# Antibody variants against Thermoplasma Rpo4

The surface this antibody Fv covers on Rpo4, a subunit of Thermoplasma DNA-directed RNA polymerase, is formed mainly by two helices and their adjoining loops. It mixes acidic side chains with hydrophobic patches and exposed backbone.

Target: MTMEKKYISIPEVIDLLSNRENLTDLEKENLAYAEKFARIDPKAIKKVREDILSIVDMPEKALVKILDLKPETPGELTAILSTYGVMISDENLNALTDYLKKLRF

Starting Fv: VH: EVQLVQSGAEVKKPGESLKISCKGSGYTFGINNIGWVRQMPGKGLEWMGIIYFVINDARYSPSFQGQVTISADKSITTAYLQWSSLKASDTAMYYCAREKLGHIGFRIYWGQGTLVTVSS VL: DIVMTQTPLSSPVTLGQPASISCRSSQSLVFLNGDNGLSWLQQRPGQPPRLLIYKASDRFSGVPDRFSGSGAGTDFTLKISRVEAEDVGVYYCMQNLSSPITFGGGTKVEIK

Computed backbone of the complex, before any changes:
Amino acid sequence: MTMEKKYISIPEVIDLLSNRENLTDLEKENLAYAEKFARIDPKAIKKVREDILSIVDMPEKALVKILDLKPETPGELTAILSTYGVMISDENLNALTDYLKKLRF
Amino acid sequence: EVQLVQSGAEVKKPGESLKISCKGSGYTFGINNIGWVRQMPGKGLEWMGIIYFVINDARYSPSFQGQVTISADKSITTAYLQWSSLKASDTAMYYCAREKLGHIGFRIYWGQGTLVTVSS
Amino acid sequence: DIVMTQTPLSSPVTLGQPASISCRSSQSLVFLNGDNGLSWLQQRPGQPPRLLIYKASDRFSGVPDRFSGSGAGTDFTLKISRVEAEDVGVYYCMQNLSSPITFGGGTKVEIK
Repeated sequence: MTMEKKYISIPEVIDLLSNRENLTDLEKENLAYAEKFARIDPKAIKKVREDILSIVDMPEKALVKILDLKPETPGELTAILSTYGVMISDENLNALTDYLKKLRF
Repeated sequence: EVQLVQSGAEVKKPGESLKISCKGSGYTFGINNIGWVRQMPGKGLEWMGIIYFVINDARYSPSFQGQVTISADKSITTAYLQWSSLKASDTAMYYCAREKLGHIGFRIYWGQGTLVTVSS
Repeated sequence: DIVMTQTPLSSPVTLGQPASISCRSSQSLVFLNGDNGLSWLQQRPGQPPRLLIYKASDRFSGVPDRFSGSGAGTDFTLKISRVEAEDVGVYYCMQNLSSPITFGGGTKVEIK
């Protein structure tokens, strides 16, 4: 049994589906939505995931929420992280916020 | 397993410059967050600062701001601690440490230490 | 800066007897998620520090169960139920809630 990942971010939908042939109608709708609303460059998503996790360890749900919403203030980021029980120091919070602000798409 | 390997012991004179290194290898868990800790002879531990590779920025404890430079070379997974002009009071053991905080809790992994001796 | 105050400074212990080390912080160490940002480190003679306890009470991987941590908020305790020769060294508490990271002054555990 290897279906471990239950959550996918908007930029990851684009990365997953844009190179595939024979998409279902649902997959085509999901790709169109993702292309309209992505806030993080899909071409950079694997690196962005690694960079975020290098600053703060977090559950997949929290990471996906960050990738979808691209919080740019400590308050927004804290709101997401507290929902998922993530311990974060004030310095790590600021470092992660600064990283997210620098991402341009 | 996380491994942090520091450069060898140094014997220096006051006024000389010095750059010591901390190379990370093995497990890739959070290696971009490398801190530096000073332990003066017979004394406790003091956090000096930390480097975040992903934003290329060093952050210092107030008592060390302007006293040392923390830097990194991401291409070789190496952090550095540097003095432009050593003082006798810089004689200490220096540890690098990889710290990770998050939903699992706090983890910290230590290098073996670099002894710096500064004598007139 | 969060000040960490450790007592005692030295704890000479007969082999096989318990040891107890106290740490107090100048501010609460509780993260927003309710966990305590308090860790205990062991430094054996001539060695780098190593992590024993995190979140006040959780043993790190490979740490013997004779080590236990307790406490919350501002008051914390490390206990060694039966001190062994290999437990000789200096023990530090450490907070990682707020920058800069700060340490207690250390407690030397030695066999008498």

Every structure and outcome here is computed, with no binding measured in the laboratory. Binder residues carry H: for the heavy chain or L: for the light chain, and target residues have no prefix. Numbering is sequential along each chain. Each mutant is built on, and compared with, the baseline, meaning the best design so far.

## The heavy chain around S54, I55 and D57

H:N32G removes a CDR-H1 side chain that only grazes S54. The replacement is predicted to make no real difference, and the baseline stays. Glycine grazes S54 too, suggesting that the amide contributes little.

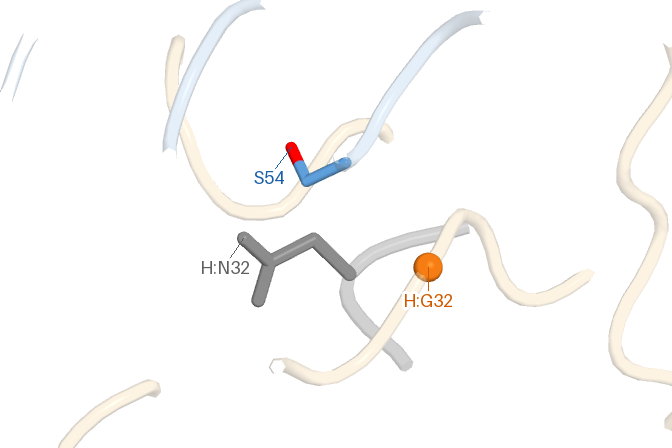
H:N32G beside S54, with the old side chain gray, the new one orange and target residues blue. Only one of the repeated predictions is pictured each time, with dashes for its possible hydrogen bonds; the text counts only contacts that most of the models share.

H:I104R replaces a CDR-H3 isoleucine that makes only slight contact with D57. The mutant ranks higher and becomes the baseline. Arginine forms a salt bridge with D57, already a partner of H:R107. Pairing with the carboxylate probably outweighs the loss of the H:N33 hydrogen bond to the I55 backbone and of H:R59 packing against A95.

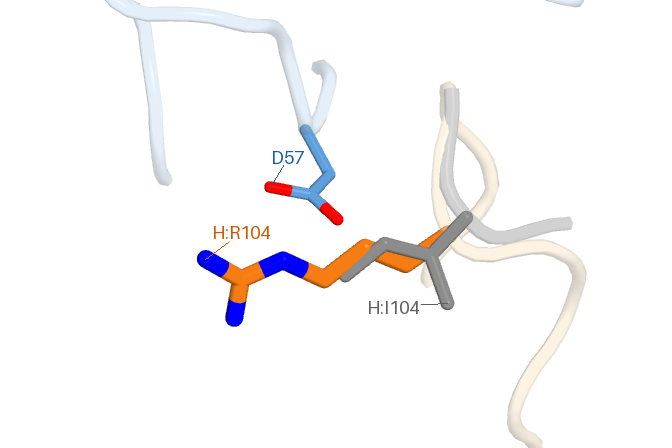
H:I104R beside D57.

H:N33Q/H:I55D changes an asparagine that now brushes S54 and I55, and a CDR-H2 isoleucine resting against A95 and Y99. The result is a large predicted loss. The complex cannot be modelled reliably, so new contacts are unknown. A carboxylate on that hydrophobic patch is a plausible cause, although the longer glutamine may contribute.

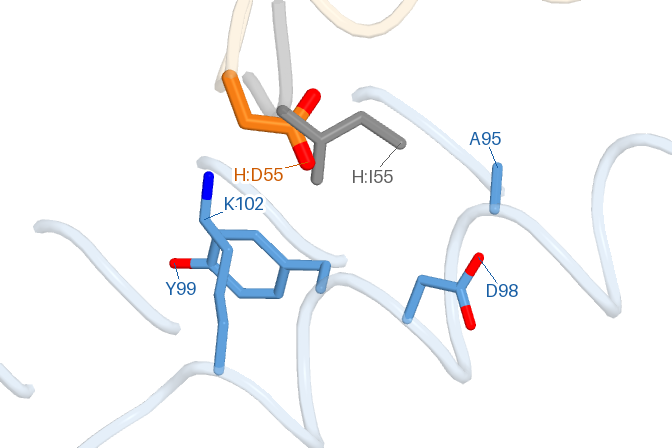
H:I55D with A95, D98, Y99 and K102.

H:V54A/L:S98K alters a CDR-H2 valine lying against D51, I55 and Y99, and a CDR-L3 serine hydrogen-bonded to D90. The pair is expected to help, and both replacements join the baseline. Alanine still contacts D51 and I55, lysine lies against D90, and H:R59 regains A95. A smaller side chain may fit the helices more easily, or a positive charge may suit the acidic surroundings even without a salt bridge. The contributions cannot be separated.

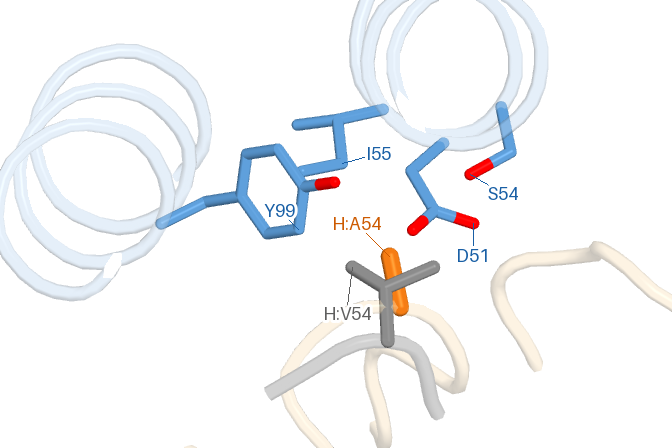
H:V54A with D51, S54, I55 and Y99.

## The E91 helix and the loops under CDR-H3

H:R59N/L:S99F changes two neighbors of E91. In CDR-H2, H:R59 forms salt bridges with E91 and D98 and touches A95. In CDR-L3, L:S99 hydrogen-bonds to E91 and, through its backbone, to D90. This mutant ranks far worse, with no dependable placement on the target. Removing both a positive charge and a hydroxyl probably leaves the acidic helix short of partners.

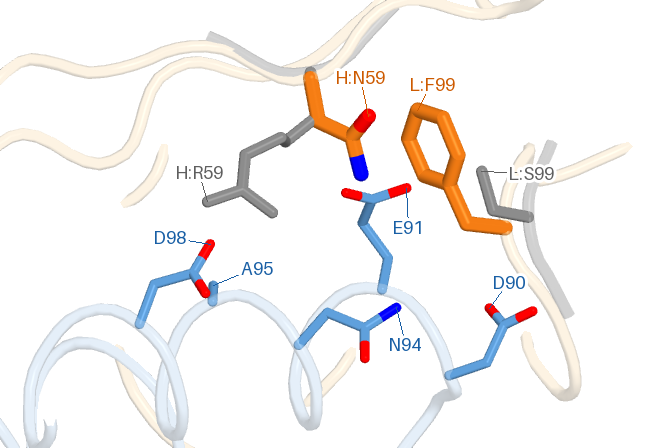
H:R59N/L:S99F laid onto the baseline pose, with D90, E91, N94, A95 and D98.

H:R59D/H:G102W reverses the charge facing E91 and D98, and enlarges a CDR-H3 glycine that lightly touches D57, V86 and M87. The combination is predicted to be very harmful, and its binding geometry is uncertain. Repulsion between carboxylates and crowding by the indole ring are both reasonable explanations.

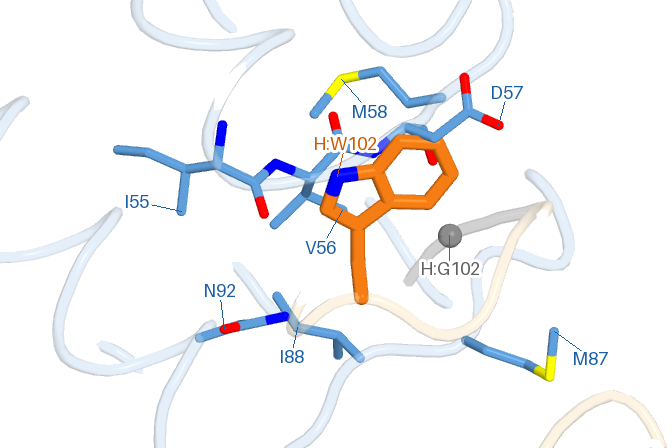
H:G102W laid onto the baseline pose, with I55, V56, D57, M58, M87, I88 and N92.

H:G102V changes only that glycine next to D57, V86 and M87. It ranks lower. Valine gains packing against D57, but neighboring H:H103 loses its hydrogen bonds to the backbones of D57 and M58. The branched side chain likely disturbs the close approach that lets this loop pair with the target's main chain.

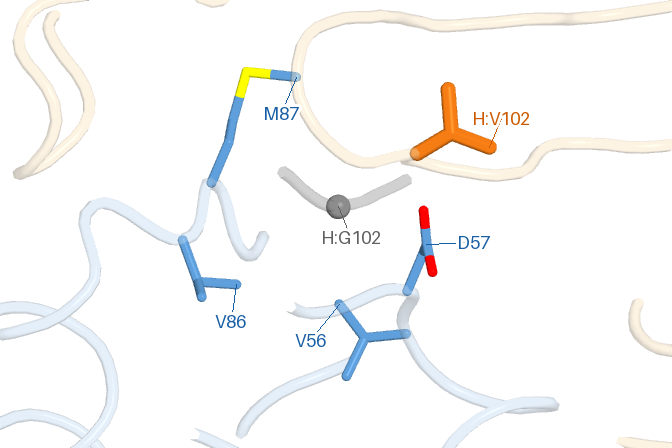
H:G102V with V56, D57, V86 and M87.

## CDR-L3 at D90 and E91, and the surrounding loops

L:L97Y replaces a leucine whose backbone hydrogen-bonds to the backbone of D90. The change is expected to hurt. Tyrosine only skims S89 and D90, the backbone bond disappears, and L:K98 no longer rests against D90. The ring may shift CDR-L3, which would explain how a side-chain change costs a main-chain contact.

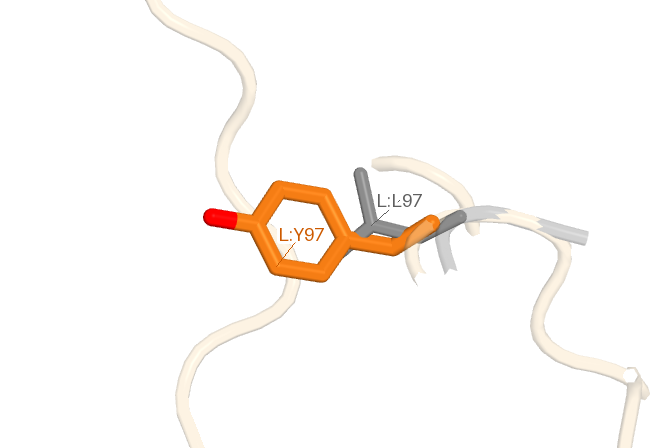
L:L97Y, with no target residue close enough to be drawn.

H:I31Y/L:S99Y puts tyrosines in place of a CDR-H1 isoleucine packed against S54 and the serine bonded to D90 and E91. The mutant ranks far lower. H:Y31 makes only glancing contact with E50 and S54. L:Y99 lies against S89 and E91 without the serine's hydrogen bonds, and L:L97 loses its bond to D90. Either ring may be too bulky for its site.

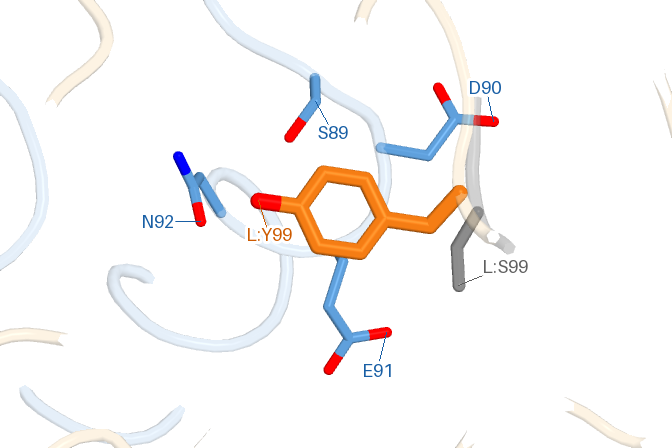
L:S99Y with S89, D90, E91 and N92.

H:F29S/H:H103Y changes a CDR-H1 phenylalanine with no consistent target contact, and a CDR-H3 histidine that lies across D57, M58, P59 and V86. Together they are predicted to be harmless, but bring no gain and are not kept. Tyrosine preserves that packing and the backbone bond to D57, while the hydrogen bond to M58 and the H:I31 contact with S54 are lost. An aromatic ring on a well-placed backbone may be the main requirement here.

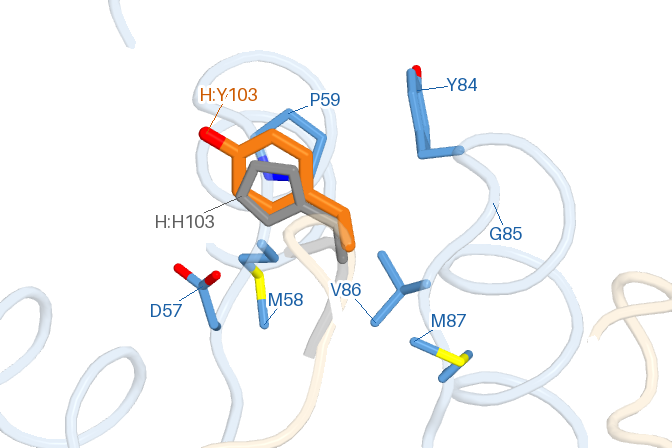
H:H103Y with D57, M58, P59, Y84, G85, V86 and M87.

L:S99T adds a methyl group to the serine that bonds with D90 and E91. The outcome is a predicted loss. Threonine still touches E91 but makes neither hydrogen bond. A hydroxyl alone therefore seems insufficient, perhaps because branching next to the backbone spoils its position.

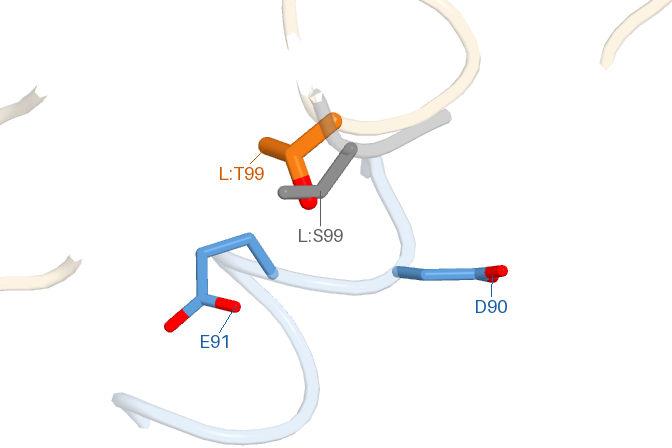
L:S99T with D90 and E91.

H:R59D/L:F31Y replaces the arginine paired with E91 and D98, and adds a hydroxyl to the CDR-L1 phenylalanine covering M87 and I88. It ranks much worse and yields no reliable complex. Every mutant lacking H:R59 shares this result, which points toward the lost salt bridges. Each also carries another replacement, however, so the effect of L:F31Y itself is unknown.

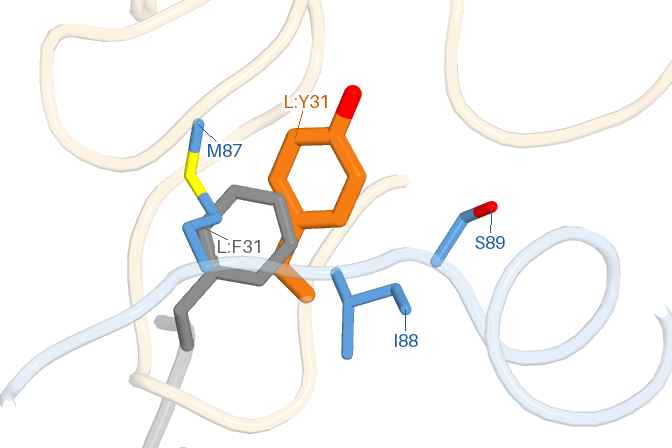
L:F31Y with M87, I88 and S89.

L:S99K puts a long, positive side chain where serine hydrogen-bonds to D90 and E91. It is predicted to be harmful. Lysine does form a salt bridge with E91, but the serine's bonds go, as do the D90 contacts of L:L97 and L:K98. The charge pair apparently cannot repay a poorer fit along CDR-L3.

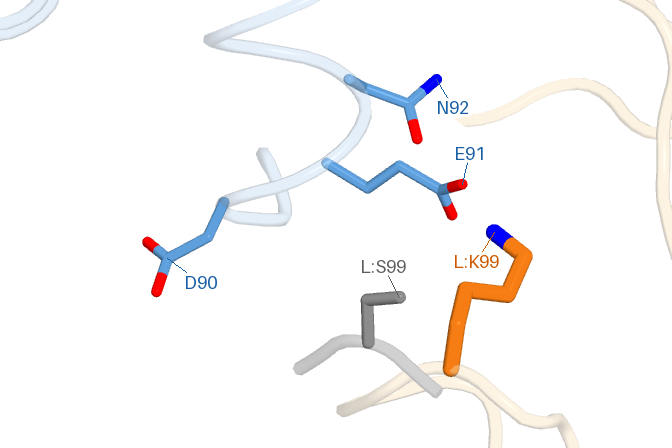
L:S99K with D90, E91 and N92.

## The center of the site, from G85 to N92

H:N32G/H:L101Q changes an asparagine that now has no persistent target contact, and a CDR-H3 leucine that lies against M87, I88 and S89 while pairing with the D57 backbone. This is a predicted gain, and both replacements enter the baseline. Glutamine keeps the leucine's contacts and adds hydrogen bonds to N92 and to the side chain and backbone of S89. Glycine merely brushes S54. Since H:N32G alone is neutral in the starting design, the glutamine's amide is the likely source of the gain.

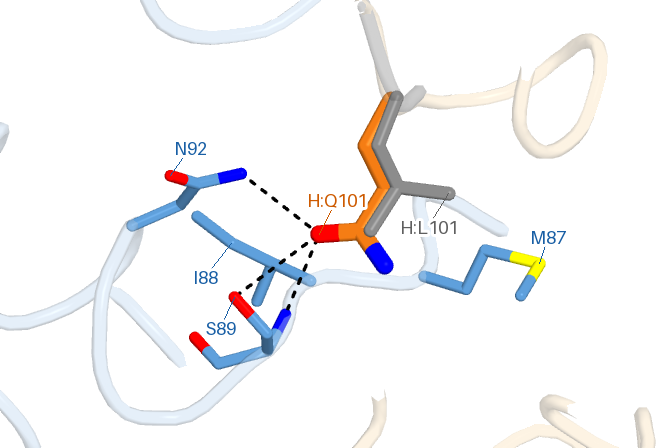
H:L101Q with M87, I88, S89 and N92.

H:A54K/H:Q101S lengthens the alanine against D51 and I55, and shortens the glutamine bonded to S89 and N92. The mutant ranks about level with the baseline and is not adopted. Serine retains only the backbone bond to D57. Lysine forms salt bridges with E50 and D51, and H:Y52 gains bonds to the backbones of E91 and N92. These additions may offset the missing glutamine contacts, so neither replacement need be neutral alone.

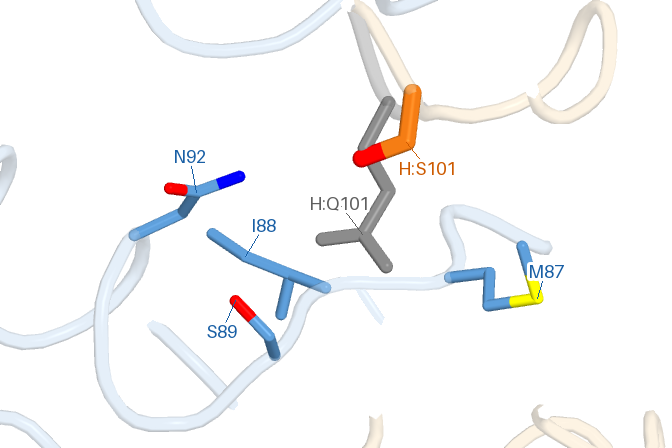
H:Q101S with M87, I88, S89 and N92.

H:Y52H/L:S99V replaces the serine at D90 and E91, along with a CDR-H2 tyrosine that contacts I55, E91 and A95 and hydrogen-bonds to N92. The pair ranks worse. Histidine keeps the N92 bond but loses packing against I55 and N92, while valine touches E91 without hydrogen bonds. Both the smaller ring and the lost CDR-L3 bonds could contribute.

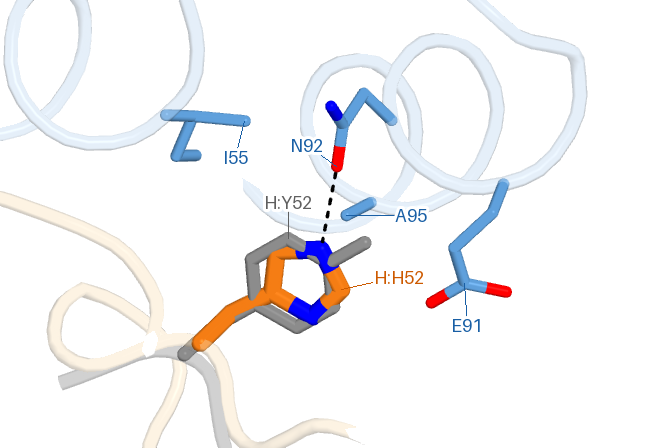
H:Y52H with I55, E91, N92 and A95.

H:Y52Q/H:A54N changes the same tyrosine between I55 and N92, plus the alanine against D51 and I55. These replacements are expected to hurt. Glutamine keeps the N92 bond but gives up packing against E91 and N92. Asparagine bonds to D51 and leaves I55, while H:I55 loses A95. The new polar contacts seem a poor trade for this packing, though neither replacement is isolated.

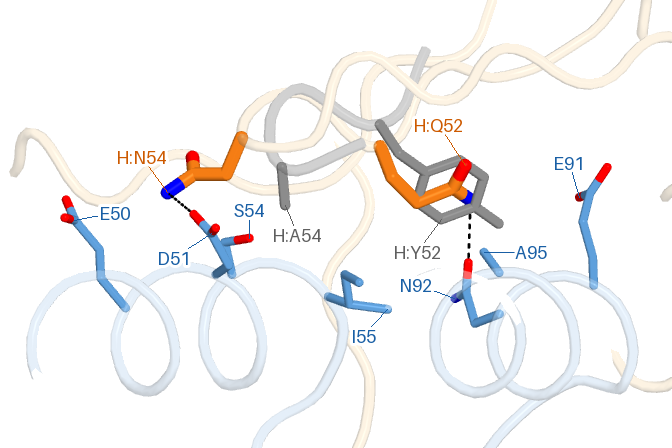
H:Y52Q/H:A54N with E50, D51, S54, I55, E91, N92 and A95.

H:G102A/L:N33S adds a methyl group to the glycine near V56, D57, V86 and M87, and shortens a CDR-L1 asparagine bonded to the G85 backbone. The mutant ranks lower. Serine loses that bond and alanine only grazes D57, while H:H103 packing against D57 and the H:R104 salt bridge both disappear. As with valine, a side chain in place of H:G102 may unsettle its neighbors, but the light-chain change could also matter.

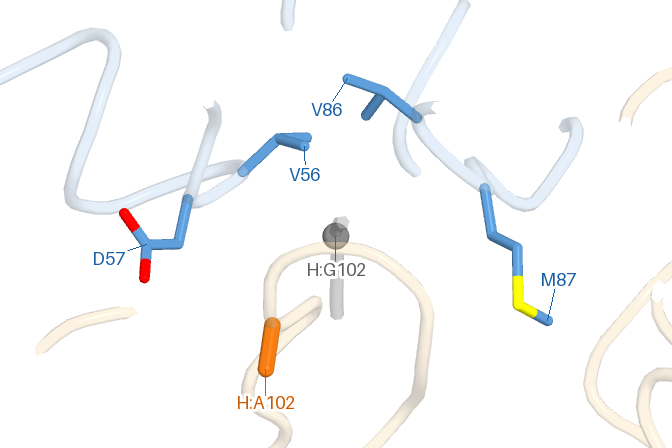
H:G102A with V56, D57, V86 and M87.

## The whole interface

The best design of the series carries H:N32G/H:V54A/H:L101Q/H:I104R/L:S98K. It ranks far higher than the start, and its interface is predicted with moderate confidence.

Final Fv: VH: EVQLVQSGAEVKKPGESLKISCKGSGYTFGIGNIGWVRQMPGKGLEWMGIIYFAINDARYSPSFQGQVTISADKSITTAYLQWSSLKASDTAMYYCAREKQGHRGFRIYWGQGTLVTVSS VL: DIVMTQTPLSSPVTLGQPASISCRSSQSLVFLNGDNGLSWLQQRPGQPPRLLIYKASDRFSGVPDRFSGSGAGTDFTLKISRVEAEDVGVYYCMQNLKSPITFGGGTKVEIK

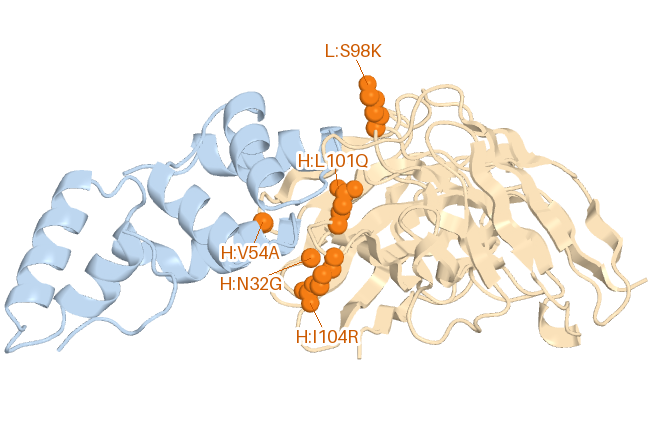
The final complex, with the target pale blue, the binder pale orange and side chains that differ from the start as orange spheres.

On this target, the predictions favor positive charge at particular acidic sites: H:R104 joining H:R107 at D57, and probably H:R59 near E91 and D98. They also favor a CDR-H3 that pairs closely with the target backbone. Within that loop, H:Q101 combines packing with hydrogen bonds to S89 and N92, H:G102 leaves room, and an aromatic residue such as H:H103 covers M58, P59 and V86.

Against the helices, the favored arrangement has a large aromatic ring at H:Y52 and a hydrophobic side chain at H:I55. The H:A54 position appears more adaptable. In CDR-L3, the predictions prefer keeping L:L97 and the small hydroxyl of L:S99, which support hydrogen bonds to D90 and E91, and they accommodate L:K98 between them.

They disfavor adding a side chain at H:G102, an aromatic ring at L:L97, and branching or bulk at L:S99. Acidic replacements of H:I55 or H:R59 also look unfavorable, although that evidence comes only from paired changes. Even on this acidic surface, a new salt bridge is not expected to help if it displaces well-placed hydrogen bonds.